Scientist: The target is bacterial photoactive yellow protein: MNTLAFGKTDVENVLSKMNDAQLNKLAFGAIELDATGKILKYNAVEGAITGRDPKAVIGKSFFTEVAPCTNRPEFKGVFDAGVRSKNLNTMFEYVFDHQMKPTKVKIHMKRAISGDTYWVFVKRV

The starting nanobody, numbered sequentially, is: DVQLQASGGGSVQAGGSLRLSCVASQNIFSMYLMGWYRQVPGSQRERVALITSRDIDYAGSVEGRFTISRDNAKNSIYLQMNNLKPEDSAVYYCRAIKNGDYWGQGTQVTVSS

The predicted pose of the binder on its target:
Amino acid sequence: MNTLAFGKTDVENVLSKMNDAQLNKLAFGAIELDATGKILKYNAVEGAITGRDPKAVIGKSFFTEVAPCTNRPEFKGVFDAGVRSKNLNTMFEYVFDHQMKPTKVKIHMKRAISGDTYWVFVKRV
Amino acid sequence: DVQLQASGGGSVQAGGSLRLSCVASQNIFSMYLMGWYRQVPGSQRERVALITSRDIDYAGSVEGRFTISRDNAKNSIYLQMNNLKPEDSAVYYCRAIKNGDYWGQGTQVTVSS
């Protein structure tokens, strides 16, 4: 069984073919957002990192409802710039702290191959 | 991949001014974010000023005194620091986010009373 590595080139192609069960087997958190930040997918690994129920957050706003600590220039600002350019692909460190123990993570944001959706991948540092 | 060179630090008396410069090795118009952070020994780096294609963001402690600006032709950002106070003394770091998260080496600012 091949384990897909965090930050791997072409990750968005591999993920485009995964169902929810396969996304839950990844070694890292995976969130799919639309251009406005509405949560389309949220895997079990991300739920374990953040203490959220993956099914309960689908359809909610990531930046204003689920993770308001990310509504800052260095996170949402980067996401929005990538959405405007239609070429989002970047990595940086961040601290998640909304209704959870402050947790340092590495973030990989990448535009999904299937259209106007965007992946946010998360691993603990 | 992106190299950032910060300069312009130095010593100045309270009430004085300094201008920091940060030159990037790549075009800055395509960067998602650039900005300035500062760090006093023993503390975490703290945000000072951030600039994106649409927004400028300042820490409350520097708003009204510091101005961040960008010159795309010179691949540079600047921090104009006016009315400097002793609590502004720190190493100032330039940051850029593009395909990754990049930091410059920093430049020392020392403000004496």

Every structure and effect on binding here is computed, not measured.

Up, down or flat: predicted binding after R95H/G100L, in CDR3?

Colleague: Far down, with no reliable pose. In the starting design, our current lead, binder Arg95 grazes target Glu74 and Phe92, and binder Gly100 grazes target Thr90 and Met91. Lost charge or added bulk could be responsible, but the edits come together.

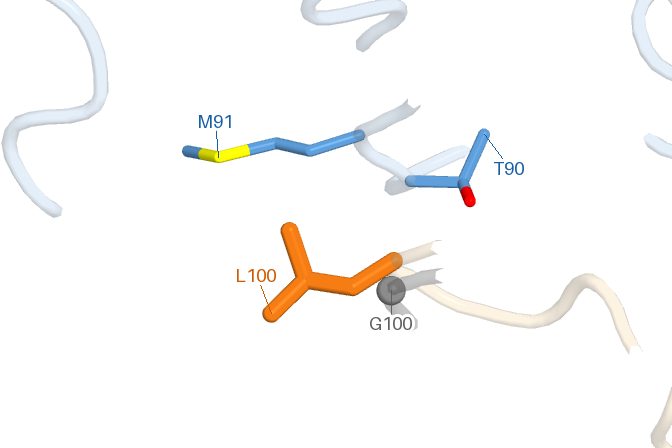
G100L overlaid on the lead's pose near Thr90 and Met91, with the old residue gray, the new orange and the target blue. Throughout, dashed lines are the polar contacts of just the one model drawn; the text goes by what most predictions agree on, which may be fewer bonds.

Scientist: What's your best estimate: does R54Y/I97H strengthen, weaken or preserve binding?

Colleague: Weakens it greatly, by this estimate, leaving the pose uncertain. In the lead, CDR2's Arg54 rests against target Arg84 despite their like charges, and CDR3's Ile97 against target Val78 and Thr90. Polar histidine may suit that patch poorly, though this pair can't show it.

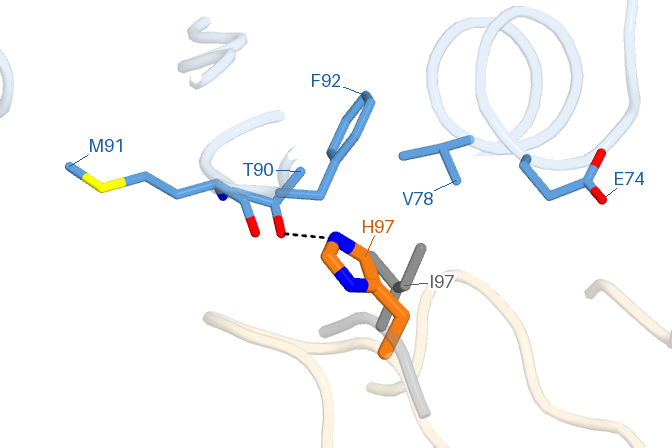
I97H with target Glu74, Val78, Thr90, Met91 and Phe92.

Scientist: Is the L33W/L50W variant predicted to be a stronger binder than the current lead, or a weaker one?

Colleague: A much weaker one, with no dependable placement. Leu33 in CDR1 and Leu50 in CDR2 both lie against the target's Pro73–Glu74 loop, and Leu33 also reaches Val78. Two tryptophans may overcrowd that shared space.

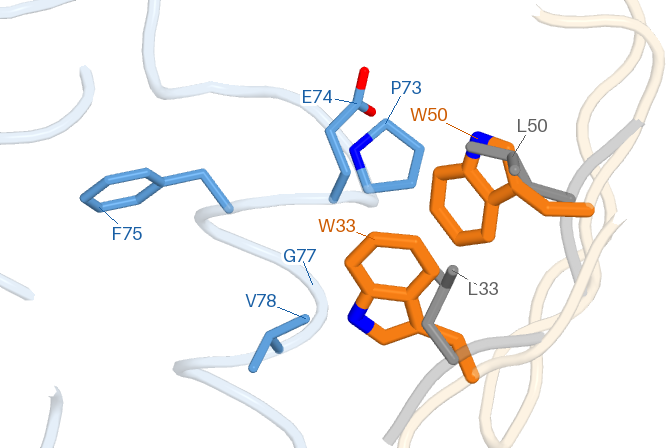
L33W/L50W overlaid on the lead's pose near target Pro73, Glu74 and Val78.

Scientist: Up, down or flat for R95L alone?

Colleague: Far down in the prediction, without a settled pose. Arg95's light contacts don't explain so large a loss. Its positive charge may complement target Glu74, or it may support CDR3's shape.

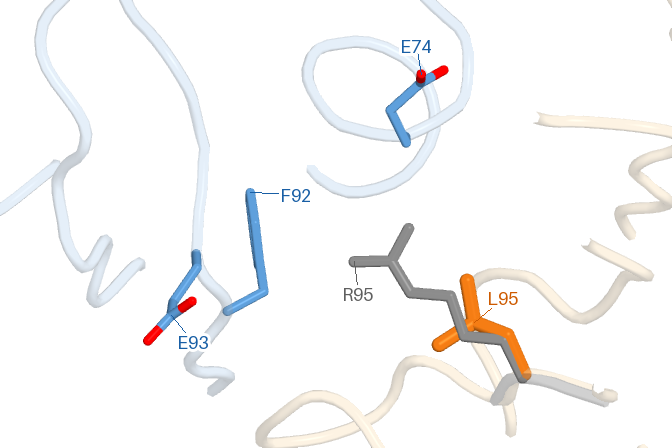
R95L overlaid on the lead's pose near target Glu74, Phe92 and Glu93.

Scientist: Would you expect G100P to strengthen, weaken or preserve binding?

Colleague: I'd expect it to weaken sharply; the model can't place this variant reliably. Gly100 only brushes the target strand at Thr90 and Met91, but glycine allows backbone angles that proline forbids, and CDR3 may need them.

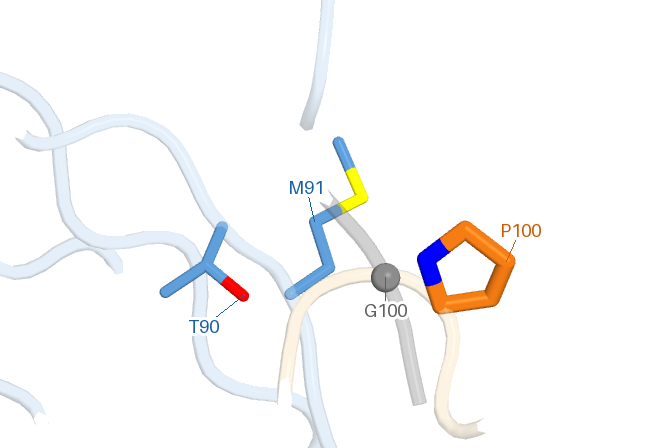
G100P overlaid on the lead's pose near target Thr90 and Met91.

Scientist: Which better describes the L50M variant, stronger or weaker?

Colleague: Weaker, as modelled. Methionine keeps the contact with target Pro73 but loses Glu74, while binder Thr52 picks up target Gly77. Branched leucine may fit this loop better than a flexible, unbranched chain.

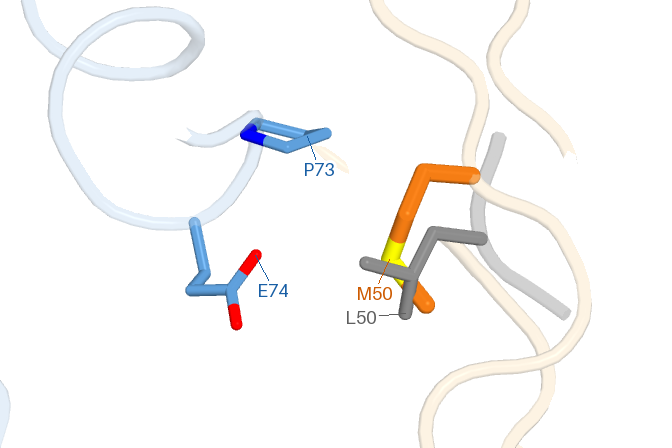
L50M with target Pro73 and Glu74.

Scientist: Predicted binding after D101M, in CDR3: up, down or flat?

Colleague: Far down, and the pose is unresolved. The lead's Asp101 sits against target Phe92. Methionine might seem a natural partner for an aromatic ring, so I suspect aspartate's charge or short reach matters more than greasy contact.

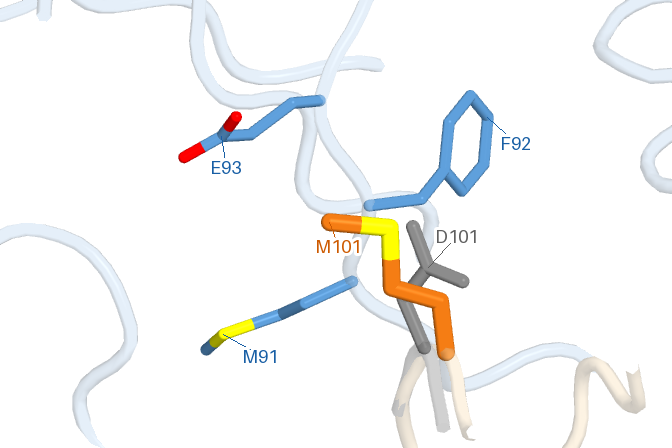
D101M with target Met91, Phe92 and Glu93.

Scientist: By your estimate, does I97L strengthen, weaken or preserve binding?

Colleague: Weakens it, by this estimate. Leucine keeps target Val78 but trades Thr90 for Phe92. Binder Leu33 also loses target Pro73, and binder Asp57 comes near the like-charged target Glu74. Moving the side chain's branch point seems to disturb the wider fit.

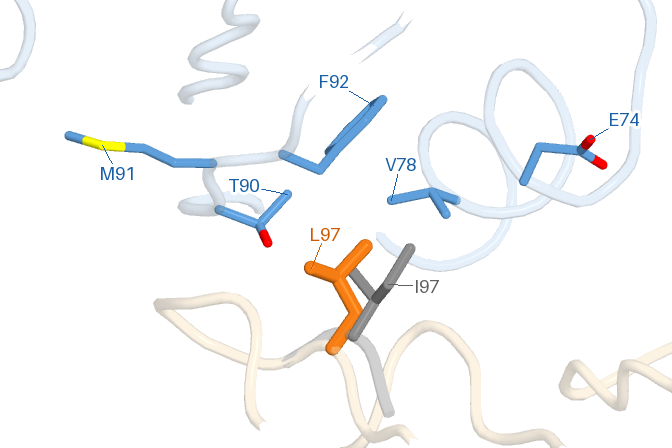
I97L with target Val78, Thr90 and Phe92.

Scientist: Does D101N make a stronger or a weaker binder?

Colleague: A far weaker one computationally, with no trustworthy pose. Asparagine is about the size of the aspartate beside target Phe92, but neutral. Together with the methionine result, that suggests the carboxylate itself matters.

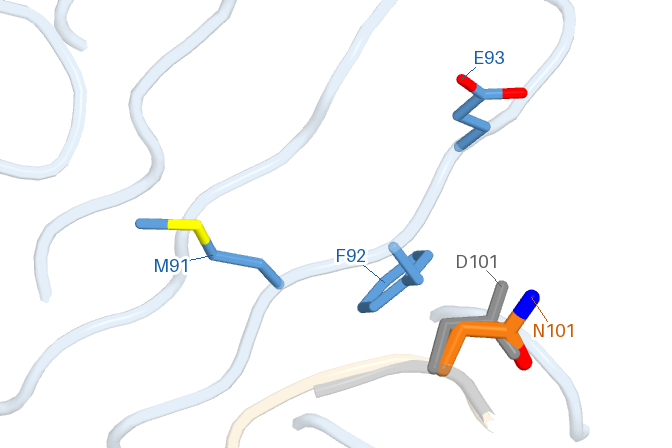
D101N with target Met91, Phe92 and Glu93.

Scientist: Up, down or flat after D57M, in CDR2?

Colleague: About flat, in the prediction. Methionine touches target Pro73 as aspartate does. Target Glu74 gains a hydrogen bond from binder Tyr37 and a salt bridge from framework Arg47, and binder Thr52 meets target Gly77. These bring no clear net benefit, so the starting design remains the current lead.

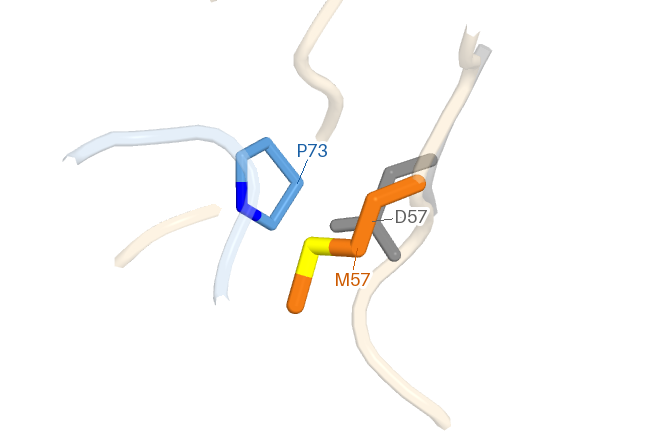
D57M with target Pro73.

Scientist: Does Y32P/D55S, in CDR1 and CDR2, strengthen, weaken or preserve predicted binding?

Colleague: Strengthens it, and this variant becomes the current lead. Tyr32 lies across target Val78, Ala81, Gly82, Leu88 and Thr90, hydrogen-bonding to the backbone of Asn87 and Asn89. Proline keeps only Val78 and Ala81. Binder position 55 has no lasting target contact before or after.

Elsewhere, binder Arg47 now leans against target Arg72, and binder Asn99 forms a backbone-to-backbone hydrogen bond with target Met91. A smaller, stiffer CDR1 may let CDR3 settle against the strand, but neither edit can take the credit alone.

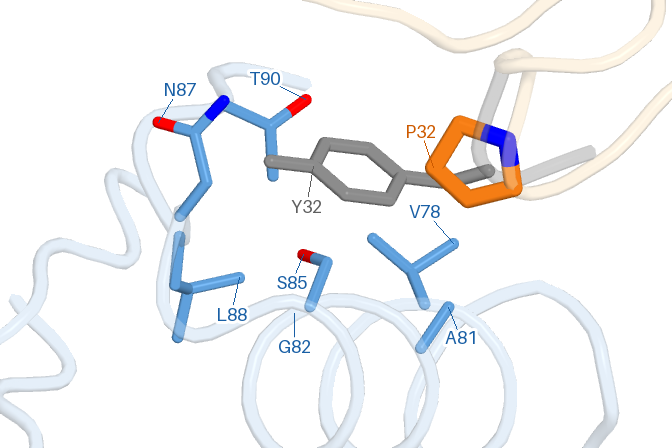
Y32P with target Val78, Ala81, Asn87, Leu88 and Thr90.

Scientist: Is the N99L/D101Y variant, in CDR3, stronger or weaker than this new lead?

Colleague: Much weaker by prediction, with no convincing pose. In the lead, both residues hydrogen-bond through their backbones to target Met91, and Asp101 still touches Phe92. Losing the carboxylate could be enough, given the earlier variants, so the effect of N99L is unknown.

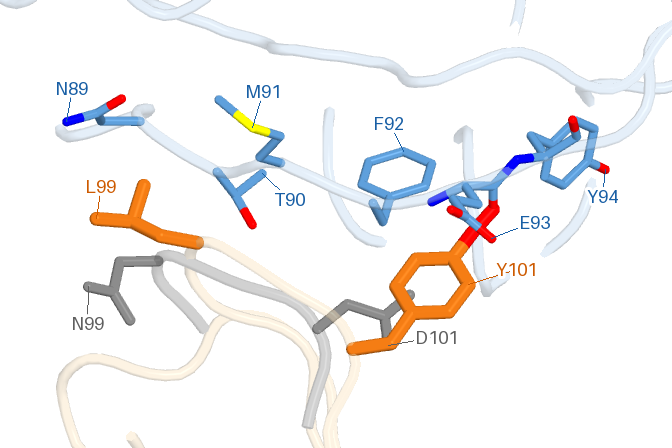
N99L/D101Y with the target stretch from Asn89 to Tyr94.

Scientist: And R54Y by itself: up, down or flat?

Colleague: Predicted far down, with no reliable placement. Removing a positive charge beside target Arg84 sounds helpful, but arginines can stack against each other, and tyrosine may not reproduce that fit. This edit might also account for the R54Y/I97H result.

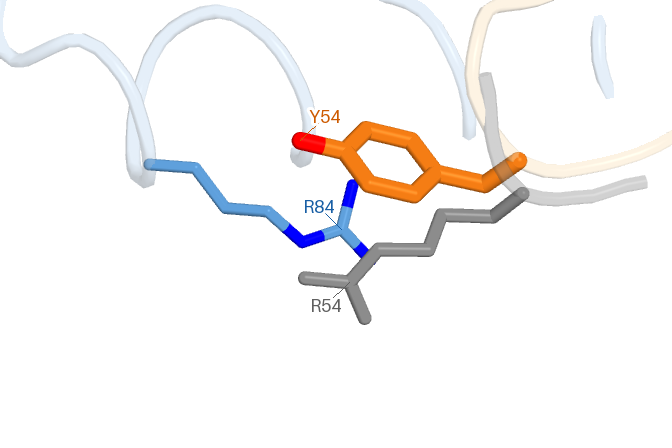
R54Y with target Arg84.

Scientist: What's your estimate for L33N/D101S: strengthened, weakened or preserved?

Colleague: Greatly weakened, by this estimate, and the pose is in doubt. Asparagine puts a polar group where Leu33 covers target Pro73 and Glu74, while serine removes the carboxylate beside target Phe92. Either could hurt, and I can't separate them.

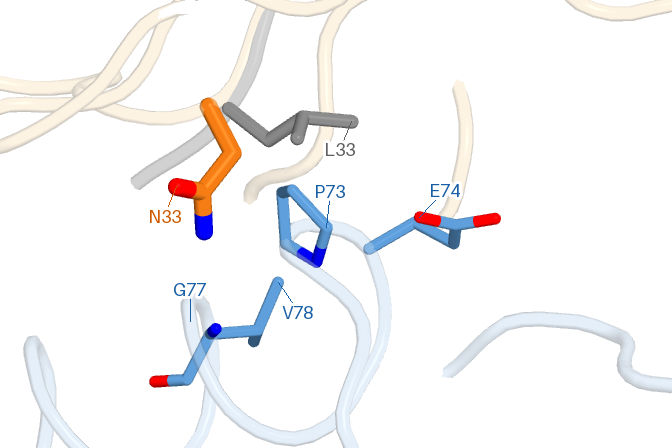
L33N overlaid on the lead's pose near target Pro73, Glu74 and Val78.

Scientist: Which describes the L33F variant, a stronger binder or a weaker one?

Colleague: A stronger one, as predicted, so L33F carries forward. Phenylalanine keeps target Pro73 and Glu74, and aromatic faces often pair well with proline. Binder Arg47 gains a salt bridge to Glu74, Thr52 reaches Pro73, and Arg95 hydrogen-bonds to the backbone of target Glu93, though Leu50 loses Glu74. A single ring may fill this space without the crowding suspected for the paired tryptophans.

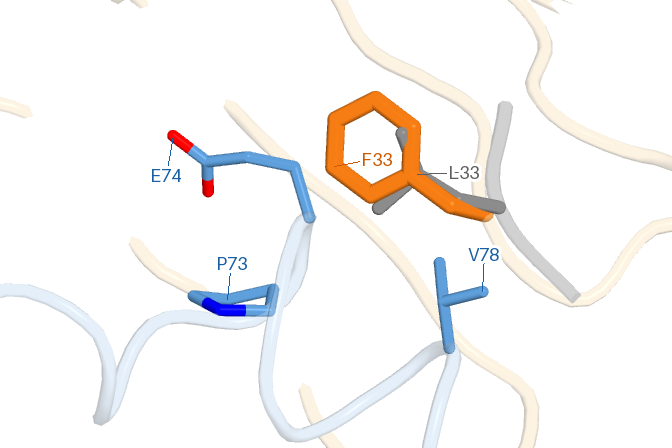
L33F with target Pro73, Glu74 and Val78.

Scientist: Up, down or flat after S53E, in CDR2?

Colleague: Up in the prediction, making this the current lead. Serine's hydrogen bond to target Arg84 becomes a salt bridge from glutamate. The negative charge may also ease repulsion between Arg84 and the neighbouring binder Arg54.

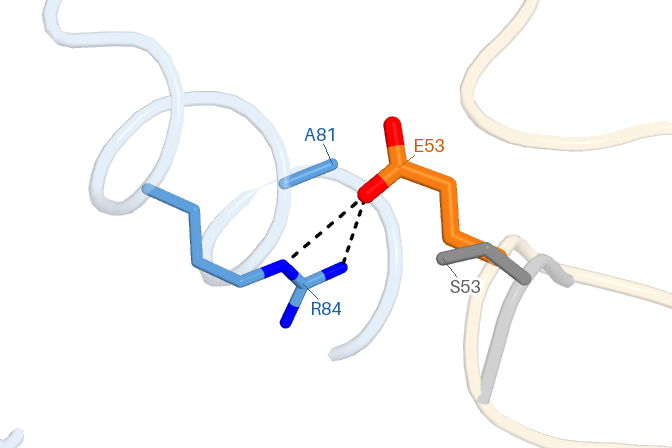
S53E with target Ala81 and Arg84.

Scientist: Would T52Y/I97H be expected to strengthen, weaken or preserve binding?

Colleague: To weaken it greatly, leaving no credible pose. In the lead, CDR2's Thr52 touches target Pro73, and Ile97 nestles among target Glu74, Val78 and Phe92. Tyrosine may be too bulky or histidine too polar. Both histidine variants at 97 fare badly, but each carries another edit.

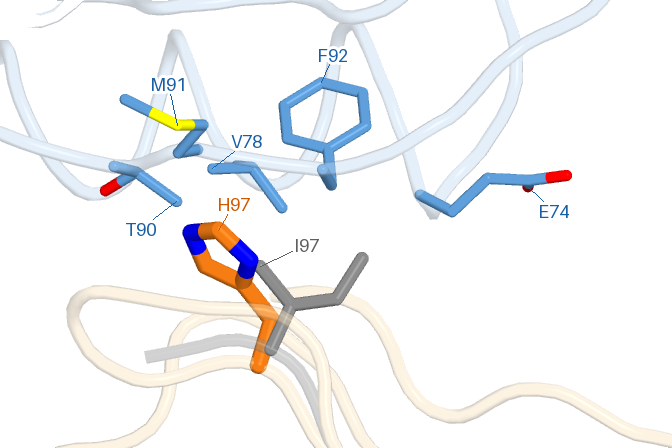
I97H overlaid on the lead's pose near target Glu74, Val78 and Phe92.

Scientist: Which design comes out best overall?

Colleague: The one carrying Y32P/L33F/S53E/D55S. It is predicted to bind far better than the start, with a confidently modelled interface: DVQLQASGGGSVQAGGSLRLSCVASQNIFSMPFMGWYRQVPGSQRERVALITERSIDYAGSVEGRFTISRDNAKNSIYLQMNNLKPEDSAVYYCRAIKNGDYWGQGTQVTVSS

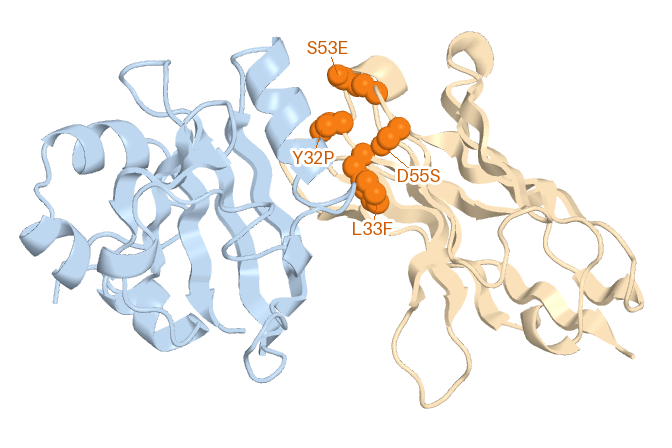
The final complex, with the target pale blue, the binder pale orange and the side chains that differ from the start as orange spheres.

Scientist: So what does this target want from a binder?

Colleague: At the target's Pro73–Glu74 loop, the predictions favor hydrophobic cover, with phenylalanine at binder position 33 and leucine at 50. Nearby, binder Arg47 pairs with target Glu74. Binder Asp57 pairs with target Arg72 in the final design, although methionine is tolerated there in the starting one.

On the target helix, they favor isoleucine at binder position 97 against Val78, and glutamate at 53 beside a retained Arg54, both facing target Arg84. Proline at 32 also meets Val78, though its support comes only in combination with Ser55.

Along the target strand from Thr90 to Glu93, they favor an intact CDR3, with backbone hydrogen bonds from binder Lys98, Asn99 and Asp101, and with Arg95 and Gly100 kept. They argue against neutralizing Arg95 or Asp101, putting proline at 100 or tyrosine at 54, and placing tryptophans at both 33 and 50. Even mild swaps, L50M and I97L, cost predicted binding, so shape seems to matter here as well as hydrophobicity.